Substitutions in an antibody Fv against rhodanese

The target is rhodanese from Alphaproteobacteria.

Target sequence: MTKTIKEMLEEANTVVPVISPQDAFDLQKQGALIIDTREIEEVKKSGKVKGAYHIPRGLIEFQNKITNPNGIEDFSPENTIILYCAAGGRAALAGKALNDLGFNSVFNLGGFNDWTSANLPIEKED

Starting Fv, with VH and VL each numbered sequentially: VH: QVQLVQSGAEVKKPGSSVKVSCKASGYTFTSDHMHWVRQAPGQGLEWIGVINPRYGSTAYNQKFKGRATITADKSTSTAYMELSSLRSEDTAVYYCARPVLVPRHAVLVINVWGQGTLVTVSS VL: QIQLTQSPSSLSASVGDRVTITCSASSSVKNLYWYQQKPGKAPKAWIYKASYLLSGVPSRFSGSGSGTDYTLTISSLQPEDFATYYCQQETNGPYTFGGGTKVEIK

This is the structural model for those sequences.
């Protein structure tokens, strides 16, 4: 039987806990990696979380240190990984993929606007 | 200050349904999962299920799948748990609860609880 | 879903006694927690990740174990420790609680 997107998100959200923007910020200060999973045009338009890496949802499985020895150094299974997108859905699916790959500590921060509504720092390229 | 305030006690007949509410305040309702747990008189804790209030996505203890329905209303910061086809063994205190992060170990611990709602099912 | 079996279901002990409570899982768990509950009150988280005490928990409490077998130990029981203790697991999917261990005064 096929799954609906709603069912896929439900499964992902059972596995990948959500955290608040303030909790994500506190974990980042302790070395957690925040990843913006949006498309590049979204990031260009709004900016991103300060200090976050930009890795579109479709590349999450391929740029981490489990899958790719030349992957992003901090994107490794011994680190805490915190994902966000526009609304949290892509982050949930990406987080499930990382859990399946063997990442032990993965969180869903939700959407970029959750972060900015908490008055937390962003960066934007001009 | 974070608070979870639940609806009042209810007395129900077998075969009916009950819907317990849990109003959250002092935090962003959509930023944390909300759990439901029950405890029959003199008995242990039993996890019912969880909701992500942002999407309305849920997961349930298999024992309650088909009878329990957990929902959330973002506009009122209120989660609900409805239990149908009530039986006398469903008599219990029903709690809503949410996790708190322990940052040192990056772990979520369920440690903010509502006051509990007694549901009594009697024939 | 993972089932947790606590042992014993109840025990009687005196102030100063060493008390050991076990929690056995039907399969390996990712995170194991302990809760303390007093009558008429909601549970309080007590131990997380099997062995770490939450803030305010006295050092006479300890937790250990991994995989399927976990213990909670009280090295010298105090009057305020008479309560029911529950283990809880967090793995992939639904959470479950153990049946509880009631610690009573002898």
């Amino acid at each position: 039987m096929t799954k609906t997107i709603k069912e896929m998100l439900e499964e992902a959200n059972t596995v990948v806990p959500v955290i608040s923007p303030q909790d994500a910020f506190d974990l980042q200060k302790q070395g957690a990696l925040i990843i913006d999973t949006r498309e590049i045009e979204e990031v260009k338009k709004s900016g991103k979380v300060k200090g976050a890496y930009h890795i579109p949802r479709g590349l999450i499985e391929f740029q981490n240190k489990i899958t790719n020895p030349n992957g992003i150094e901090d994107f490794s299974p011994e680190n805490t990984i915190i994902l966000y997108c526009a609304a949290g859905g892509r982050a949930a699916l990406a987080g499930k993929a990382l859990n399946d790959l063997g990442f032990n500590s993965v969180f869903n921060l939700g959407g970029f606007n959750d972060w900015t509504s908490a008055n937390l720092p962003i960066e934007k390229e001009d | 200050q974070v608070q979870l305030v639940q609806s009042g006690a209810e007395v129900k007949k077998p075969g009916s349904s009950v819907k317990v509410s849990c109003k959250a305040s002092g935090y962003t309702f959509t930023s944390d999962h909300m759990h439901w747990v029950r405890q029959a008189p003199g008995q242990g804790l039993e996890w019912i299920g969880v909701i992500n209030p942002r999407y309305g996505s849920t997961a349930y203890n298999q024992k309650f799948k088909g009878r329990a329905t957990i929902t959330a209303d973002k506009s009122t910061s209120t989660a609900y748990m409805e239990l149908s086809s009530l039986r006398s063994e469903d008599t219990a205190v029903y709690y809503c609860a949410r996790p708190v992060l322990v940052p040192r170990h990056a772990v979520l611990v369920i440690n903010v609880w509502g006051q509990g709602t007694l549901v009594t099912v009697s024939s | 879903q993972i089932q947790l079996t606590q042992s014993p279901s109840s025990l009687s002990a005196s102030v100063g006694d060493r008390v050991t409570i076990t929690c056995s899982a039907s399969s390996s768990v990712k995170n194991l927690y302990w809760y303390q509950q007093k009558p008429g009150k909601a549970p309080k988280a007590w131990i997380y990740k099997a062995s770490y005490l939450l803030s305010g928990v006295p050092s006479r409490f300890s937790g250990s174990g991994s995989g399927t077998d976990y213990t909670l130990t009280i090295s010298s029981l105090q009057p305020e420790d008479f309560a029911t203790y529950y283990c809880q697991q967090e793995t992939n999917g639904p959470y479950t609680f153990g049946g509880g261990t009631k610690v009573e005064i002898k």

All structures here are computed rather than measured, so every effect on binding is a prediction.

1. The first mutant is VH Asp32Thr in CDR-H1, where the aspartate only grazes target Val18. With this substitution, the predicted hold of the binder on the target is essentially unchanged. Threonine makes the same marginal contact, which suggests that neither short side chain reaches far enough to contribute. The starting Fv remains the working design.

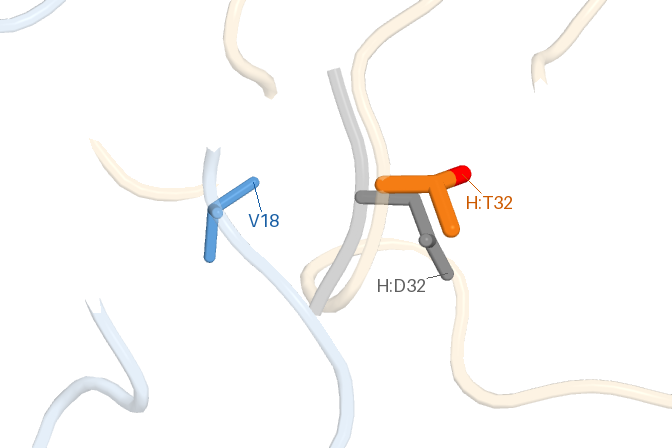
VH Asp32Thr beside target Val18, with the old side chain in gray, the new one in orange and the target in blue. Here and below, any dashes link polar atoms that lie close in one sampled model; the discussion ignores those that don't recur across predictions.

2. VH Asp32Tyr replaces the same aspartate, at the fringe of target Val18, with an aromatic residue. Compared with the working design, it produces tighter modelled binding. The tyrosine rests against target loop residue Ser20 and hydrogen bonds to both that serine and Asp23 in the adjoining helix. Its long, rigid side chain probably delivers a hydroxyl to polar partners that aspartate and threonine cannot reach. This mutant becomes the working design.

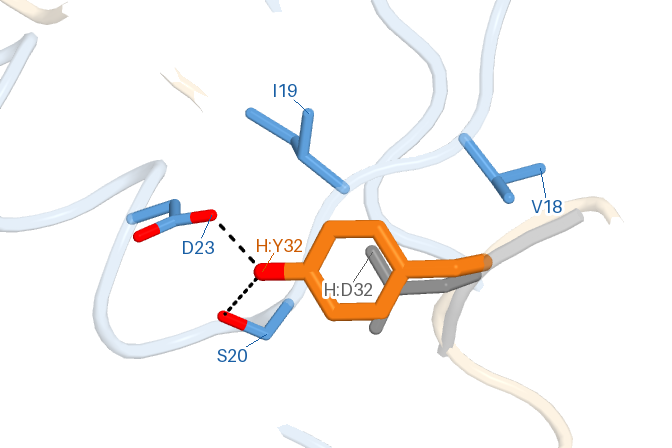
VH Asp32Tyr with target Val18, Ile19, Ser20 and Asp23.

3. VH Ser31Met alters the neighboring CDR-H1 position, where serine lies against target Ser20. The change is predicted to hurt binding. Methionine keeps that contact and extends to target Pro21 and Asp114, so touching more of the target is not in itself a gain. One possible cost is that a long, flexible, nonpolar chain must settle beside a hydroxyl and a carboxylate that prefer water. VH Ser31 stays.

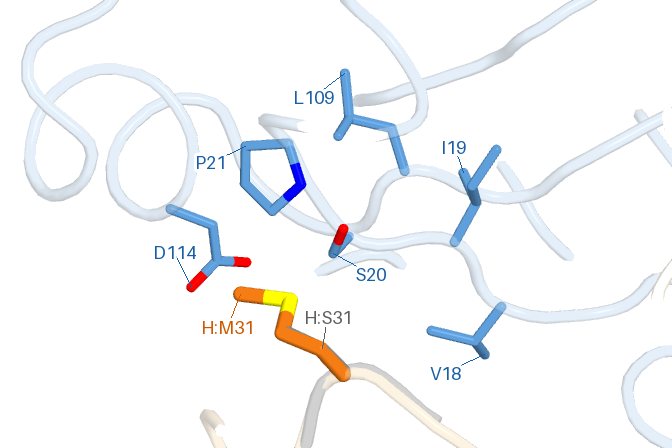
VH Ser31Met among target residues including Ser20, Pro21 and Asp114.

4. VH Ala59Ser adds a hydroxyl to a CDR-H2 residue that, in the working design, just brushes target helix residue Thr14. In terms of binding the target, the mutant is expected to be on par with the working design. Serine is equally peripheral and forms no hydrogen bond to the target, so the hydroxyl seems to have little to offer here. Alanine is retained.

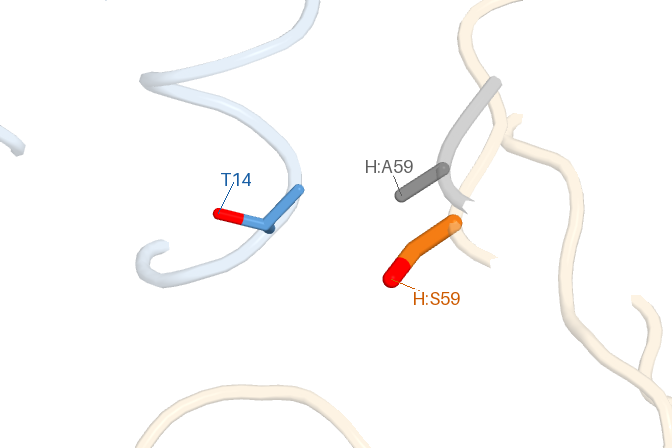
VH Ala59Ser next to target Thr14.

5. VH Tyr55Phe removes a hydroxyl in CDR-H2. The tyrosine hydrogen bonds to the target backbone at Ala87, Gly88 and Gly89, and lies over the glycines where a loop meets a helix. For the modelled complex, this is an affinity-enhancing change. Phenylalanine still covers the glycines and also meets target Asn13. Elsewhere, VH Arg54 gains a hydrogen bond to the backbone of target Ala87, while VH His33 loses its bond to the backbone of target Asn13. The fit of the ring may matter more than the hydroxyl, whose bonds perhaps fail to repay the cost of shedding water. The substitution joins VH Tyr32 in the working design.

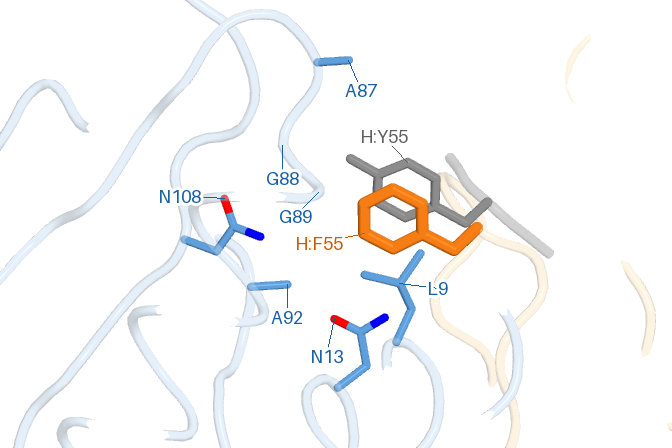
VH Tyr55Phe with nearby target residues, including Asn13, Ala87, Gly88 and Gly89.

6. VH Ser31Ala takes the hydroxyl off the serine that sits against target Ser20. Versus the working design, the mutant is predicted to bind worse. Alanine preserves the contact, but other residues shift: VH His33 gains a hydrogen bond to target Asn13, VH Phe55 reaches target Ala87, and VH Asn52 no longer rests against target Asn13. These contacts do not clearly explain the loss. Taken with the methionine result, it suggests a preference for a small, polar side chain, and serine is kept.

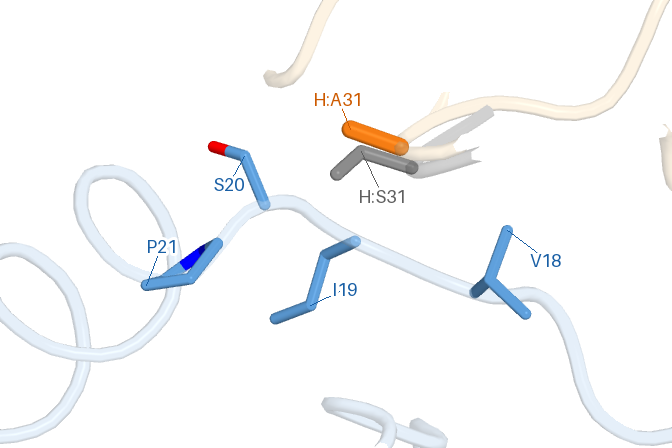
VH Ser31Ala alongside target Val18, Ile19, Ser20 and Pro21.

7. VH Leu101Asn puts an amide in CDR-H3, where leucine leans on Asp23 and Leu27 along one face of a target helix. With this substitution, the computed hold on the target loosens greatly. Asparagine touches target Asp23 but loses Leu27. The hydrogen bond from VH Asn52 to target Asn13 also goes, as do the contacts of VH Phe55 with target Gly89 and VH Ala106 with target Phe107. New contacts from VH His33 and Ala59 around target Asn13 and Thr14 evidently do not compensate. A polar group is probably a poor partner for this partly hydrophobic surface, and the working design keeps leucine.

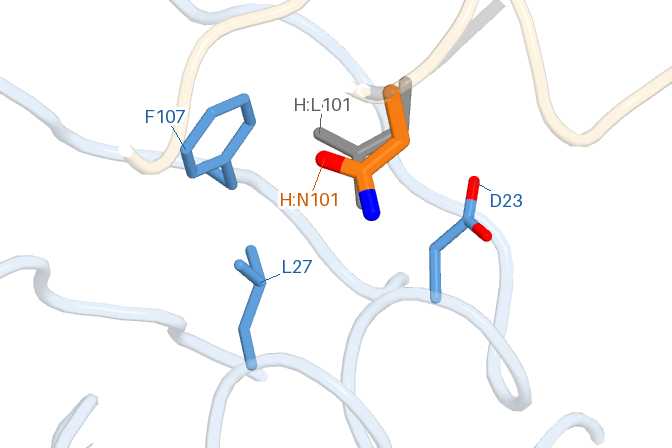
VH Leu101Asn with target Asp23, Leu27 and Phe107.

8. VH Leu101Ile exchanges the same leucine, in contact with target Asp23 and Leu27, for its isomer. Compared with the working design, it produces looser predicted binding. Isoleucine keeps these partners and adds target Phe107. Meanwhile, VH His33 comes against target Asn13, and VH Arg54 loses its hydrogen bond to the backbone of target Ala87. Staying hydrophobic may explain why the penalty is smaller than for asparagine, while branching close to the backbone may fit the loop less comfortably than leucine does. The mutant is set aside.

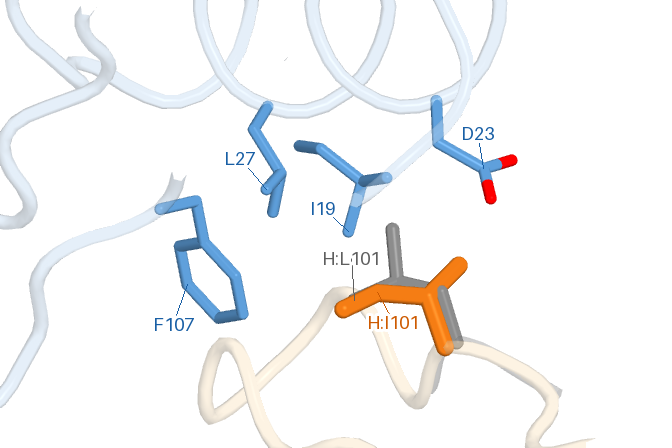
VH Leu101Ile with target Ile19, Asp23, Leu27 and Phe107.

9. VH Leu101Tyr places an aromatic ring where leucine meets target Asp23 and Leu27. The change is predicted to hurt binding severely. The mutant cannot be placed reliably on the target, so there are no new contacts to interpret. A plausible inference is that the rigid ring is too bulky for the space beside the target helix. Leucine again stays.

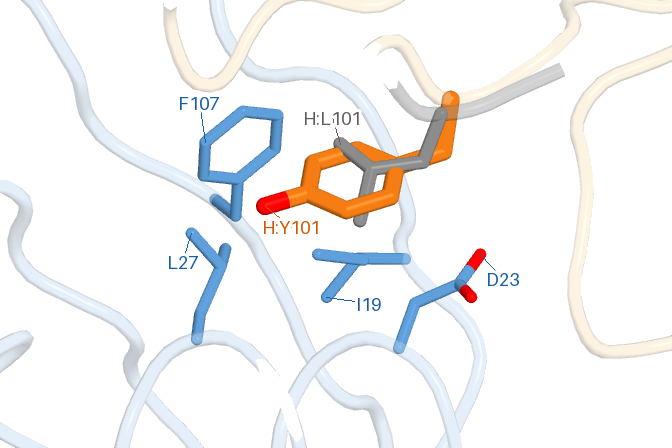
VH Leu101Tyr, shown with target Ile19, Asp23, Leu27 and Phe107.

10. VH Ala106Asp introduces a charge in CDR-H3, where alanine sits against the target strand residues Thr80 and Phe107. In predicted binding, this makes the mutant inferior to the working design. Aspartate contacts target Leu27 and Thr80 and hydrogen bonds to the threonine, but gives up Phe107. VH Asn52 also disengages from target Asn13, although VH His33 and the VH Ser57 backbone gain interactions there and VH Phe55 reaches target Ala87. Partly burying a carboxylate among nonpolar groups likely costs more than the new hydrogen bond returns. Alanine is retained.

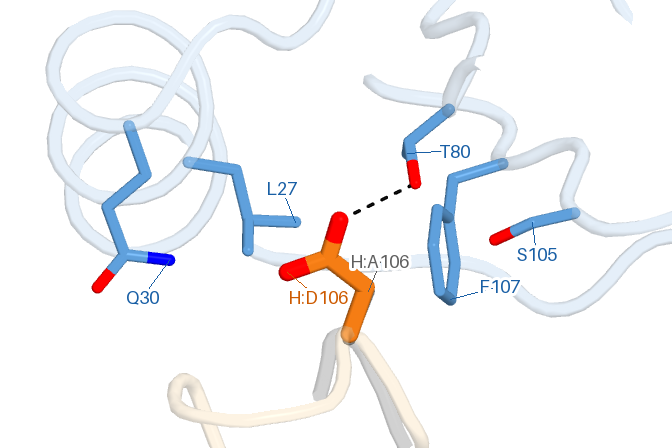
VH Ala106Asp among target Leu27, Gln30, Thr80, Ser105 and Phe107.

11. VH Arg54Leu replaces a CDR-H2 arginine that forms a salt bridge with target Asp114 and a hydrogen bond to the backbone of target Ala87. For the modelled complex, this is an affinity-neutral change. Leucine makes neither interaction and only skims target Val18, Ala87 and Gly110. The arginine's polar bonds therefore seem to bring little net benefit, as is common when water competes for the same groups. The working design keeps arginine.

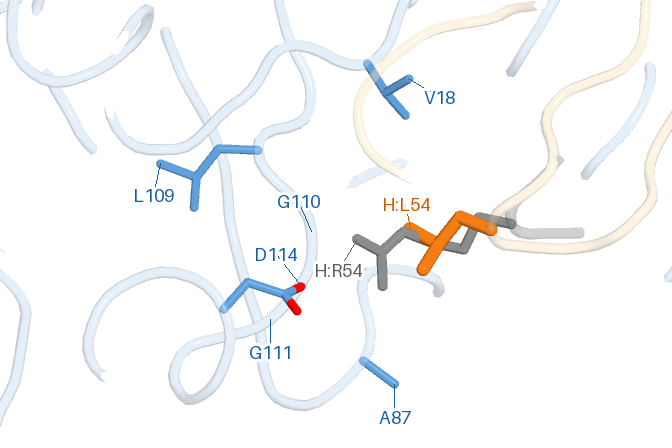
VH Arg54Leu near target residues including Val18, Ala87, Gly110 and Asp114.

12. VL Pro94Ile changes a CDR-L3 proline that has no persistent contact with the target. Versus the working design, the mutant is predicted to bind better. Isoleucine makes no lasting contact either, and the gains appear on the other chain. VH His33 recovers its hydrogen bond to the backbone of target Asn13, VH Ser57 settles against that same residue, and VH Ala59 closes on target Thr14. The effect is presumably indirect, perhaps through a change in how CDR-L3 supports the neighboring VH loops. The substitution is carried into the working design.

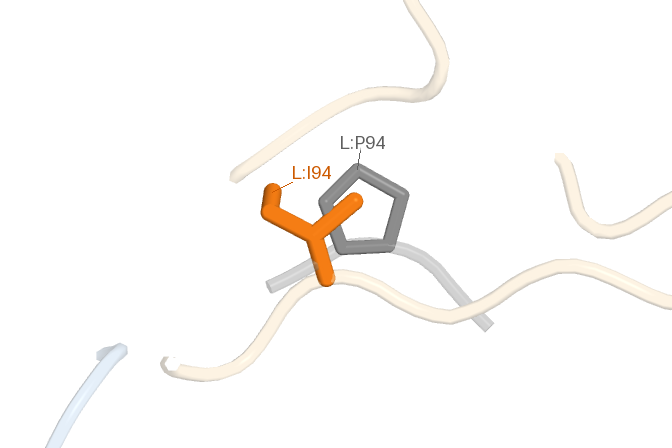
VL Pro94Ile, with no target residue close enough to be drawn.

13. VH Thr58Ser removes a methyl group from a CDR-H2 residue in glancing contact with target Glu10 and Thr14. With this substitution, the predicted hold on the target stays about the same. Serine retains only a faint contact with target Thr14, suggesting that the methyl does little at this edge of the interface. Threonine remains.

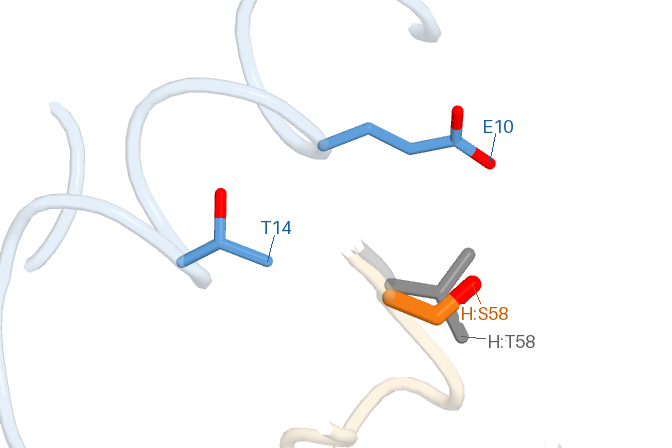
VH Thr58Ser beside target Glu10 and Thr14.

14. VH Arg54Lys keeps the positive charge of the arginine, which in the current working design pairs with target Asp114. Compared with that design, it produces roughly equivalent computed binding. Lysine preserves the salt bridge and adds a hydrogen bond to the backbone of target Ala87. Since leucine is also neutral here, the likeliest reading is a tolerant position that does not depend on charge. Arginine stays.

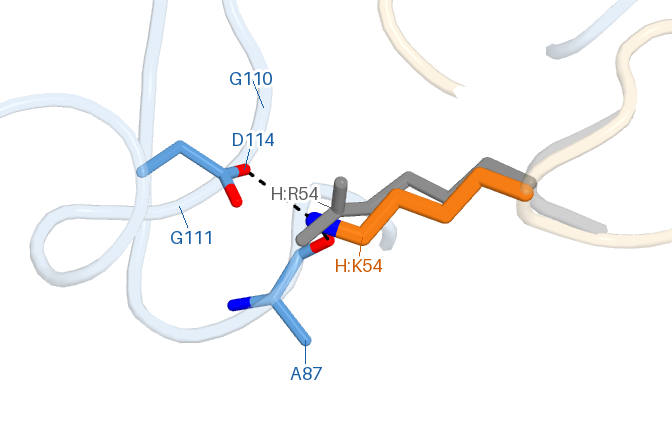
VH Arg54Lys with target Ala87, Gly110, Gly111 and Asp114.

15. VH Leu101Met puts an unbranched side chain in place of the leucine lying against target Asp23 and Leu27. The change is predicted to be neutral for binding. Methionine maintains these contacts and reaches target Phe107, while the VH Pro103 backbone loses a hydrogen bond to target Gln30 and VH Ala106 parts from target Leu27. A flexible nonpolar chain probably adapts to this site more easily than isoleucine or tyrosine, with gains and losses roughly cancelling. Leucine is kept.

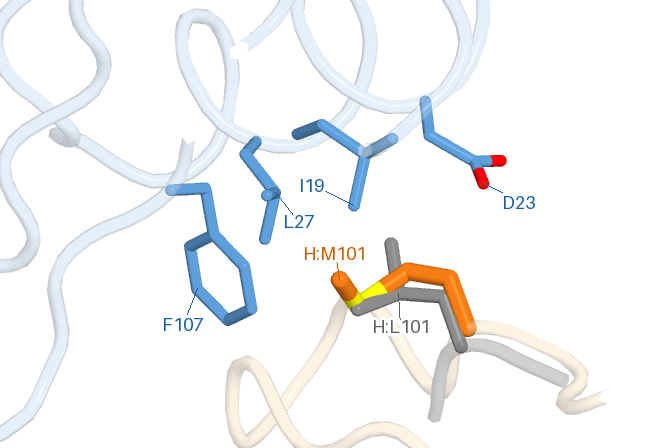
VH Leu101Met with target Ile19, Asp23, Leu27 and Phe107.

The best design overall carries VH Asp32Tyr/Tyr55Phe and VL Pro94Ile. It is predicted to bind far better than the starting Fv, and its interface is modelled with confidence.

Final sequence: VH: QVQLVQSGAEVKKPGSSVKVSCKASGYTFTSYHMHWVRQAPGQGLEWIGVINPRFGSTAYNQKFKGRATITADKSTSTAYMELSSLRSEDTAVYYCARPVLVPRHAVLVINVWGQGTLVTVSS VL: QIQLTQSPSSLSASVGDRVTITCSASSSVKNLYWYQQKPGKAPKAWIYKASYLLSGVPSRFSGSGSGTDYTLTISSLQPEDFATYYCQQETNGIYTFGGGTKVEIK

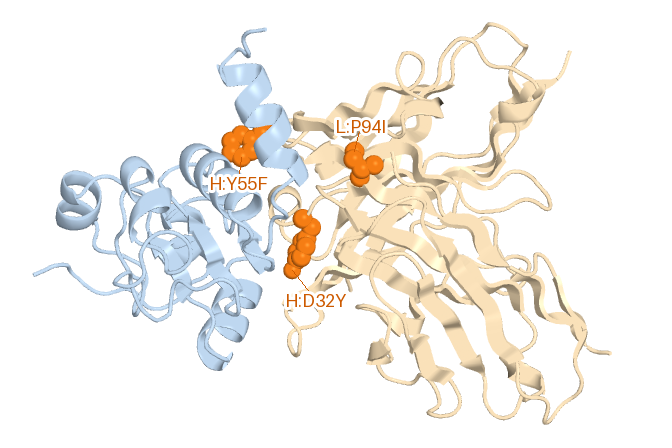
The whole final complex, with the target in pale blue, the binder in pale orange and the side chains that differ from the start as orange spheres.

The predictions favor a binder whose CDR-H3 brings well-fitted nonpolar side chains to the surface around target Leu27 and Phe107. VH position 101 is the most sensitive of those tested and does best with leucine or methionine, while VH position 106 prefers alanine to aspartate. VH Leu108 extends this patch over target Pro17, Ile19 and Phe107, although no mutant tests it. In CDR-H1, the favored pairing is a small, polar serine at VH position 31 and a tyrosine at 32, long enough to hydrogen bond to target Ser20 and Asp23.

In CDR-H2, the models favor phenylalanine over tyrosine at VH position 55, against target Asn13 and Gly88. VH His33, Asn52 and Ser57, none of them varied, surround target Asn13 with hydrogen bonds, and isoleucine at VL position 94 appears to support that region from a distance. VH positions 54, 58 and 59 tolerate the substitutions tried without gaining from them. The predictions argue against a polar, aromatic or beta-branched residue at VH position 101, a negative charge at VH position 106, and a nonpolar replacement for VH Ser31, even when the substitution adds contacts.